Designing a minibinder against VapC

A phenylalanine on a helix of VapC, a bacterial ribonuclease, sits at the heart of the site we want to cover, with a methionine and another phenylalanine close by. Our binder is a helical protein of 77 residues. All structures and outcomes here are computed, so real binding may differ.

The target sequence is MMRVMLDTSAYSAFMRGHPELAHALQQADEIYLNAVIVGELLAGFMRGKYRKKNQLELQQFLASPRVSIVDINEETAERYAVILDALWKAGTPIPTNDIWIAASAMQHGCRLLSADAHYQKVGQIIVGHFEAS

The starting binder is MKEDKEEKKLNDPLTKLIIKIALRRVLDDDDDDDGSISNLVKFLLKVFPLNISSFPELLYQVIQLLEEFRRRRRRRR

This is the structural model for those sequences.
Amino acid sequence: MMRVMLDTSAYSAFMRGHPELAHALQQADEIYLNAVIVGELLAGFMRGKYRKKNQLELQQFLASPRVSIVDINEETAERYAVILDALWKAGTPIPTNDIWIAASAMQHGCRLLSADAHYQKVGQIIVGHFEAS
Amino acid sequence: MKEDKEEKKLNDPLTKLIIKIALRRVLDDDDDDDGSISNLVKFLLKVFPLNISSFPELLYQVIQLLEEFRRRRRRRR
């Protein structure tokens, strides 16, 4: 069983037609987002020119039975604390939203697909890094 | 069982979204018919590892979306 999580960079690259992301999503058995990722996407759509089109495309993406939005709950918070403590001790802080995304990936055993190298500082998760262009 | 899983993925709304994205990129590149078709085929073959039982369904979805594009392109003029 292959589980992947997409951050905002991965969703955006997929929607631009990044072929390796499209292949990874076609092969994945389960594809996860969390509320932080969705919130970042929706906020970005509000600032952009094509809000309604982008929202409809996200709805189509979410309509797949392989795609789920997972909850942020107490188990997520426990992993958030572990990740935050490790980052603090290493002196390598990352944005708070990224810690919550990493915590969800850890909780659900997902490979996190992202163009951001920041996640390489999070030793608790497996990152599928890709080039955005 | 494995063939059923692959056929179910081809009918998944995510597959339709992938095909739409691929066609959108090709169709925004109006003047390169042979190169654009070759790039579309290469993209689809990279994304969808071929299974003979799944190929007719993929082809049907591609054809339906191409016909929709031809209608939209005429309306935009």

At the start, the binder's second helix lays L14, L17, I18 and I21 against the target's F14, while its third helix and the following loop run from target P19 to Q27. Mutations always refer to the binder, and each candidate is built on and compared with the running best.

We begin with I18M, which replaces an isoleucine resting on target F14. Is predicted binding stronger or weaker? Weaker. Methionine keeps F14 and also reaches the target's L25 and Q26, but a flexible chain may fill this spot less snugly than a compact, branched one.

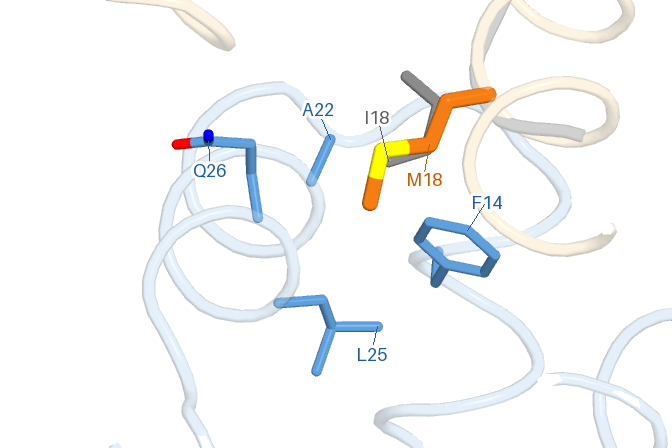
I18M beside target F14, A22, L25 and Q26, with the old side chain gray, the new one orange and target residues blue. Here and below, any dashes link polar atoms that lie close in one sampled model; the description keeps to bonds found in a majority of the models.

T15N and R24Y change a threonine hydrogen-bonded to target Q26 and an arginine that forms a salt bridge with target E57, near the like-charged K53. Do they do anything to predicted binding? Yes, they weaken it greatly, and the model cannot place the binder reliably. Tyrosine cannot form that salt bridge, though either mutation could be responsible.

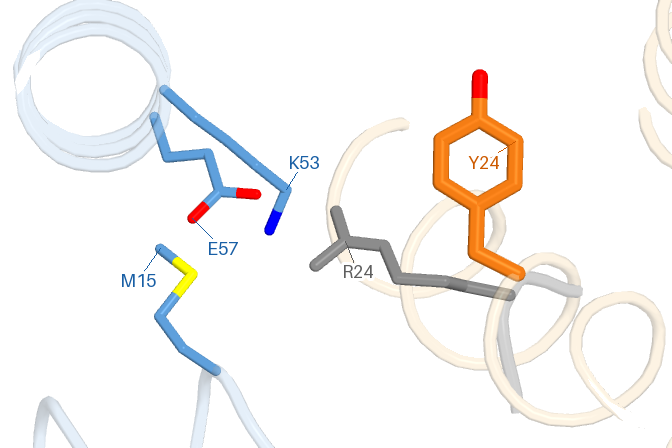
R24Y with target M15, K53 and E57.

Binder F43 lies against target P19, and binder P49 against target Q27. With F43Y and P49T, is the modelled binding tighter or looser? Neither; it about matches the running best, which stays. Tyrosine keeps P19 and adds a hydrogen bond to the backbone of target G17, while threonine only grazes H23 and Q27. Both changes may be minor, or they may cancel.

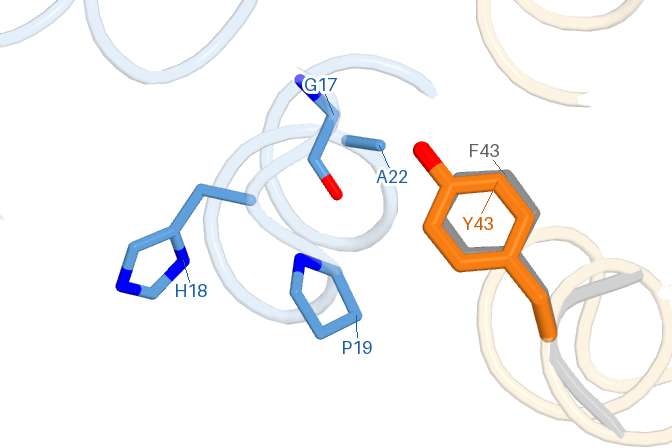
F43Y with target G17, H18, P19 and A22.

I18F puts a ring in place of the isoleucine on target F14. K46D replaces a lysine that leans on target P19 and has a backbone hydrogen bond to H23. Would this candidate be preferred? No, the running best is predicted to bind far better, and the candidate has no dependable pose. The ring may crowd the interface, or aspartate may be repelled by the target's E20.

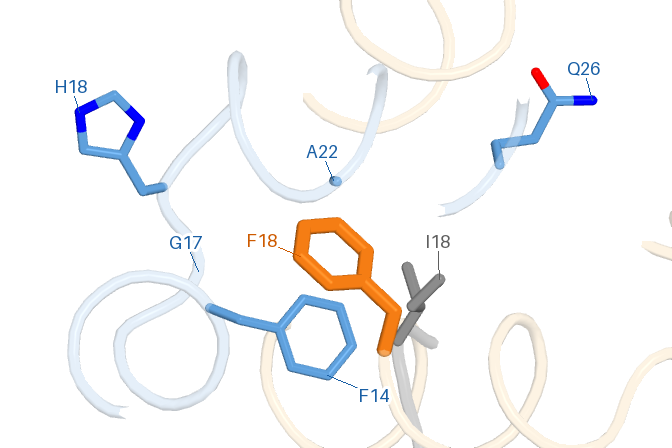
I18F with target F14, G17, H18, A22 and Q26.

The next candidate combines K9R, L14K, V47G and F48W. On the target, the old lysine pairs with D29, the leucine touches F14 and F61, the valine meets A22 and H23, and the phenylalanine covers Q26. Is it worth synthesizing for tighter binding? No, it is predicted to bind far worse, with no convincing placement. Pushing a charge into a greasy patch makes L14K a natural suspect, but nothing isolates it.

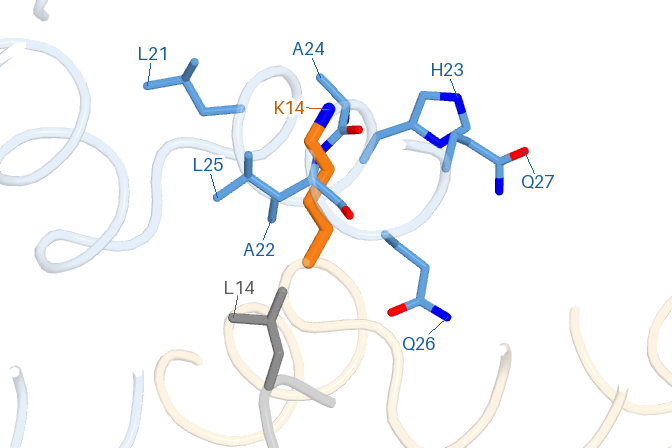
L14K, laid onto the earlier design's pose, with target residues L21 through Q27.

R24Q and F48H alter the arginine paired with target E57 and the ring lying on target Q26. Stronger or weaker, by prediction? Much weaker, and the binder's position becomes uncertain. Glutamine gives up the charge and histidine is smaller and more polar than phenylalanine, so either loss could matter.

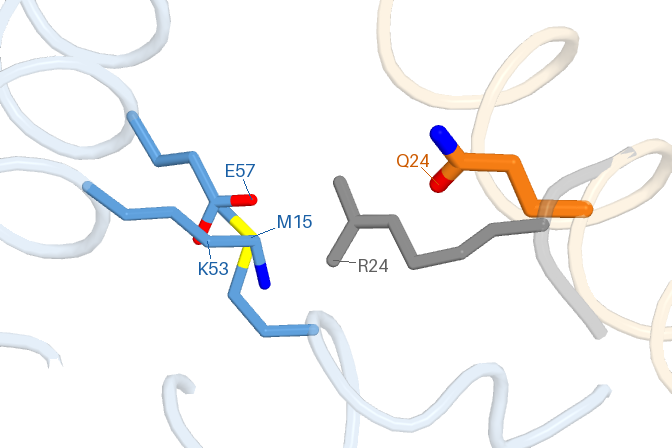
R24Q with target M15, K53 and E57.

Now take K9R, K20Q, K46R and Q61L. The lysines respectively pair with target D29, brush Q60, and sit by P19 and H23, while binder Q61 has no lasting contact. Does this set change predicted binding? Yes, it strengthens it, and all four mutations enter the running best.

R9 keeps the D29 salt bridge and adds hydrogen bonds to the target backbone at Q26 and A28. Q20 hydrogen-bonds to target Q60, R46 gains a salt bridge with target E20, and L61 stays clear of the target. Arginine's broad, hydrogen-rich tip plausibly suits these polar edges, but the credit belongs to the set.

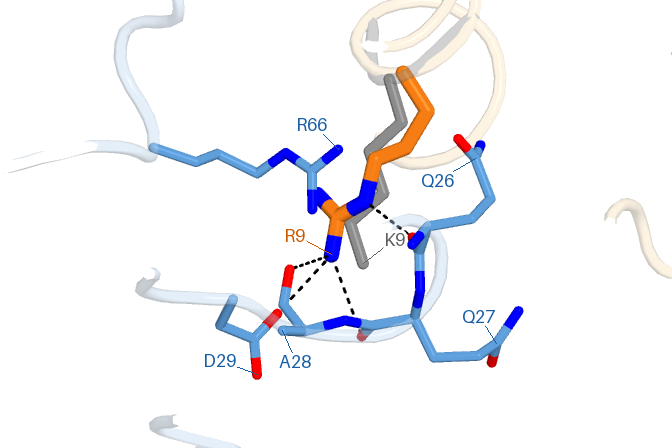
K9R with target Q26, Q27, A28, D29 and R66.

F48L, on its own, swaps the ring on target Q26 for a smaller aliphatic group. Is the candidate predicted to be tighter or looser? Far looser. Leucine still touches Q26, but R46 loses its salt bridge to target E20, and R46 and V47 lose their backbone hydrogen bonds to target H23. The phenyl ring may help hold this whole stretch of binder in place.

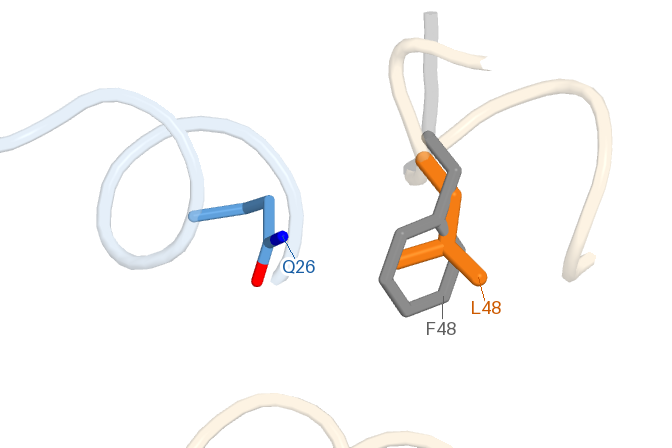
F48L with target Q26.

L14Y, R46E, V47A and F48W change the leucine on target F14 and F61, the arginine paired with E20, the valine by A22 and H23, and the ring on Q26. Would we choose this over the running best? No, its expected binding is far worse, and no trustworthy complex emerges. Glutamate would face a like charge in target E20, and the other three all change size, so there are several possible causes.

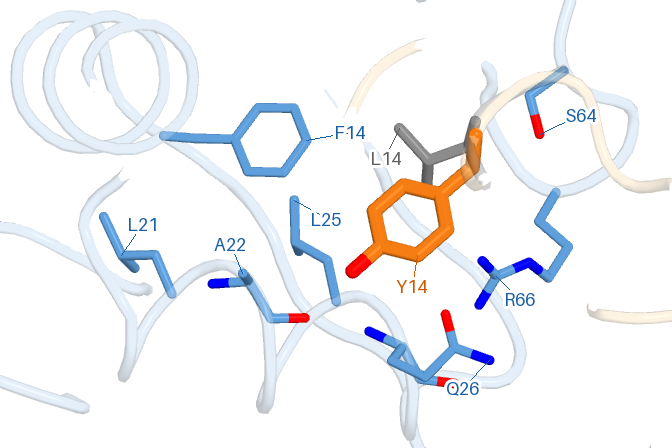
L14Y with target F14, L21, A22, L25, Q26, S64 and R66.

I18M returns, again replacing the isoleucine on target F14, this time with L50W at a loop position that has no stable target contact. Is it worth making? No, it is predicted to bind worse. Methionine again extends to target L25 and Q26, and tryptophan finds no partner. Binder R9 and F43 pick up packing on target Q26 and A22, but the result echoes I18M alone, pointing toward the methionine.

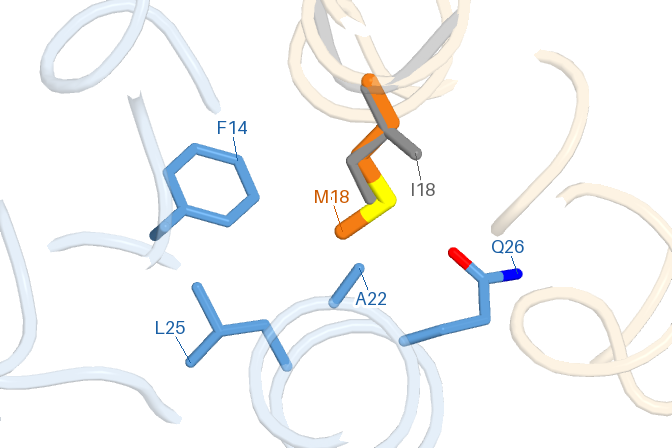
I18M with target F14, A22, L25 and Q26.

L14F enlarges the leucine on target F14 and F61, and Q20N shortens the glutamine bonded to target Q60. Is computed binding stronger or weaker? Far weaker, with no reliable docking. A rigid ring may not fit where leucine does, although asparagine could also fall short of Q60.

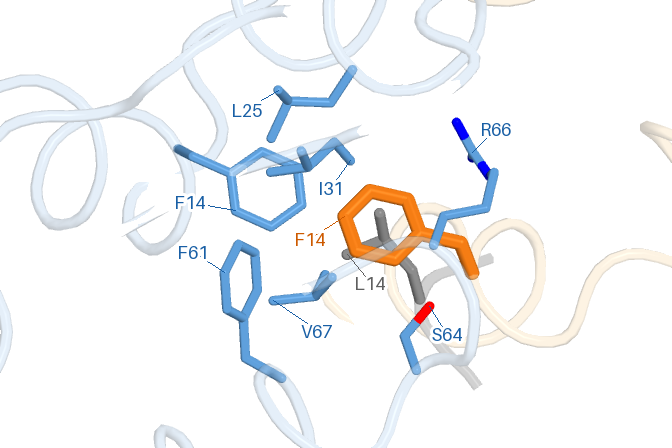
L14F with target F14, L25, I31, F61, S64, R66 and V67.

Binder R25 hydrogen-bonds to the backbone of target G17, while binder R70 has no persistent contact. Do R25V and R70L affect predicted binding? Yes, they strengthen it, and both are carried forward. Valine only skims target R16 and G17, and leucine does not engage the target. Binder D12 packs against target S64, while the backbone hydrogen bonds to target H23 disappear. Removing positive charge near target R16 might help, but the contacts do not explain the gain.

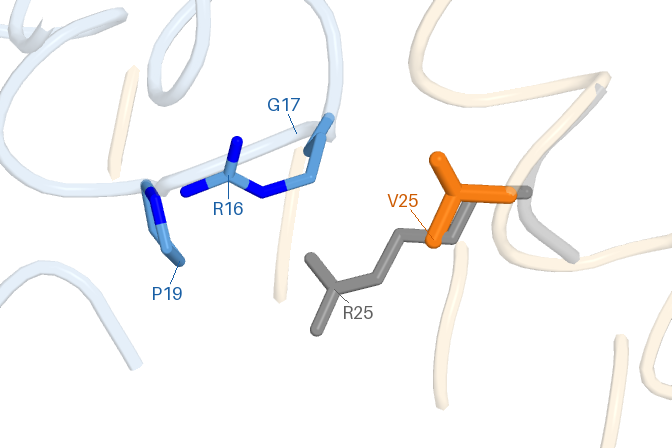
R25V with target R16, G17 and P19.

On this new background, I18M alone replaces the isoleucine against target F14. Tighter or looser in the model? Looser. Methionine again touches target F14, L25 and Q26. R46 regains its backbone bond to target H23, but binder T15 loses its hydrogen bond to Q26. The repeated result suggests that shape matters more than reach here.

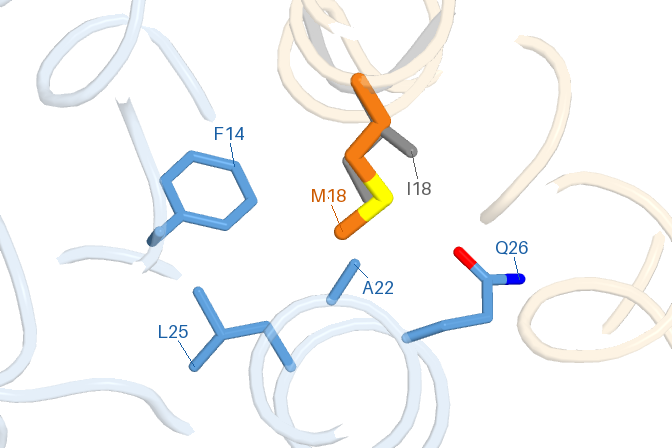
I18M among target F14, A22, L25 and Q26.

F43W enlarges the ring lying on target G17 and P19, and R71E reverses a charge with no settled target contact. Would this candidate be preferred? No; predicted binding is about equal, so neither mutation is kept. Tryptophan hydrogen-bonds to the G17 backbone and reaches target A22, the backbone bonds to target H23 return, and E71 stays out of contact. As with tyrosine, this spot seems to have room for another aromatic without rewarding it.

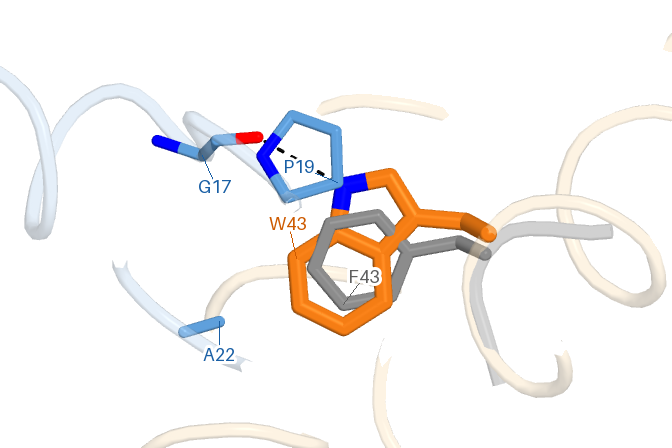
F43W with target G17, P19 and A22.

Q20W replaces the glutamine hydrogen-bonded to target Q60. Is it worth synthesizing? Probably not; predicted binding looks unchanged, and glutamine stays. Tryptophan makes no consistent target contact, which suggests that the Q60 bond is dispensable. It also shifts suspicion toward L14F in the earlier pairing with Q20N.

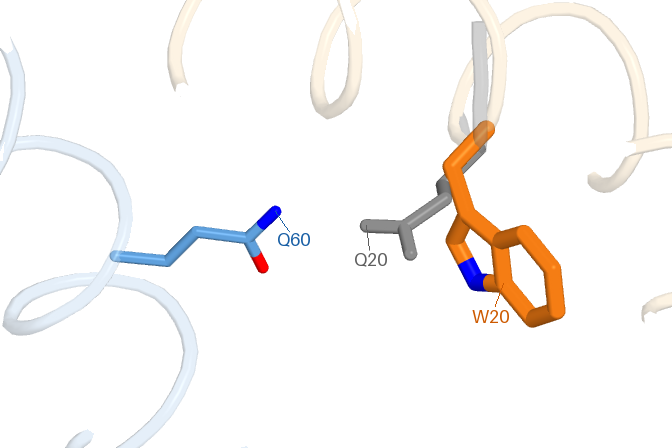
Q20W with target Q60.

R46K restores lysine where arginine rests on target P19 and pairs with E20. Stronger or weaker? Neither; the prediction is about equal, and arginine stays. Lysine keeps P19 but drops the salt bridge, so that bridge probably contributes little here.

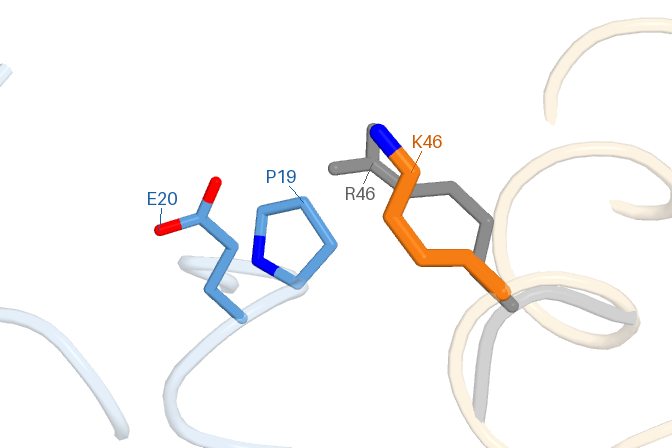
R46K with target P19 and E20.

L14M, Q20I, F43W and R46F change the leucine on target F14 and F61, the glutamine bonded to Q60, the ring on G17 and P19, and the arginine paired with E20. Do they move predicted binding? Yes, they weaken it sharply.

Methionine leaves target F14 and touches F61 and R66 instead, while binder D12 loses its hold on target S64 and R9 stops packing on R66. Isoleucine makes no lasting contact, tryptophan bonds to the G17 backbone, and phenylalanine lies across target P19, E20 and H23. Since F43W and losing the Q60 bond were tolerated earlier, L14M is a likely cause, though R46F could contribute.

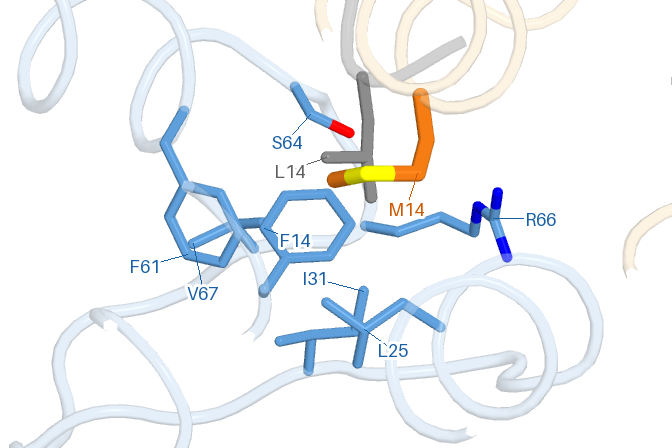
L14M with target F14, L25, I31, F61, S64, R66 and V67.

V26S changes a valine in the binder's second helix that has no regular contact with the target. Is the candidate predicted to be tighter or looser? Tighter, and it becomes the running best. Serine does not engage the target either, but binder R9 gains a hydrogen bond to the backbone of target Q27, and I18 packs against target Q26. The effect appears indirect, perhaps a small shift in how the helix sits.

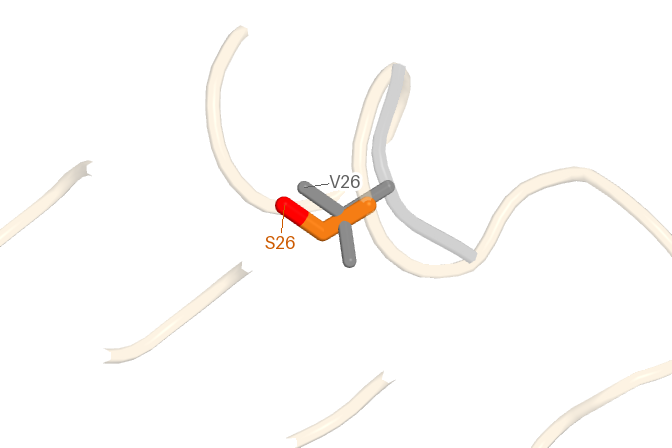
V26S, with no target residue close enough to be drawn.

That candidate is the best overall. It carries K9R, K20Q, R25V, V26S, K46R, Q61L and R70L, has a confidently modelled interface, and is predicted to bind far better than the starting design.

Its sequence is MKEDKEEKRLNDPLTKLIIQIALRVSLDDDDDDDGSISNLVKFLLRVFPLNISSFPELLYLVIQLLEEFLRRRRRRR

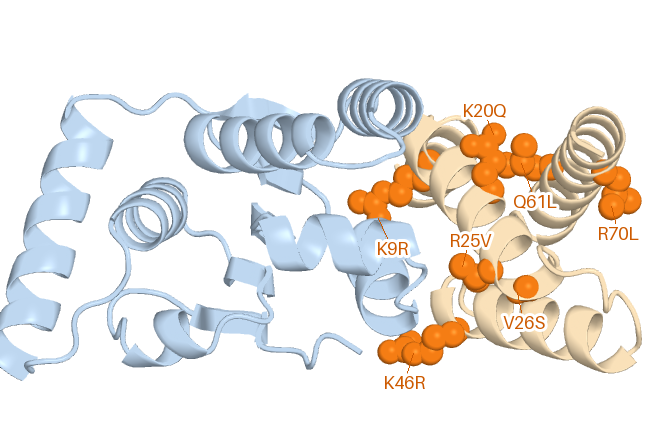
The final complex, with the target pale blue, the binder pale orange and side chains that differ from the start as orange spheres.

What does this target want? The predictions favor aliphatic side chains over its F14, M15 and F61, supplied by binder L14, L17, I18 and I21. Keep isoleucine at 18, where methionine repeatedly does worse. Keep leucine at 14 too, since every candidate changing it fares far worse, though always alongside other mutations. L17 and I21 are untested. Over target Q26, the predictions favor phenylalanine at 48, where even leucine is costly.

Around that core, they favor arginine at 9 for target D29 and the nearby backbone, and arginine at 24 for target E57, both on evidence from combined mutations. D12 and T15 supply hydrogen bonds to target S64 and Q26. Position 43 accepts different aromatics, 20 is permissive, and 46 takes lysine or arginine, while acids there, facing target E20, are best avoided. Small residues at 25 and 26 accompany predicted gains despite making little or no contact. Above all, avoid reshaping the hydrophobic core just to touch more of the target.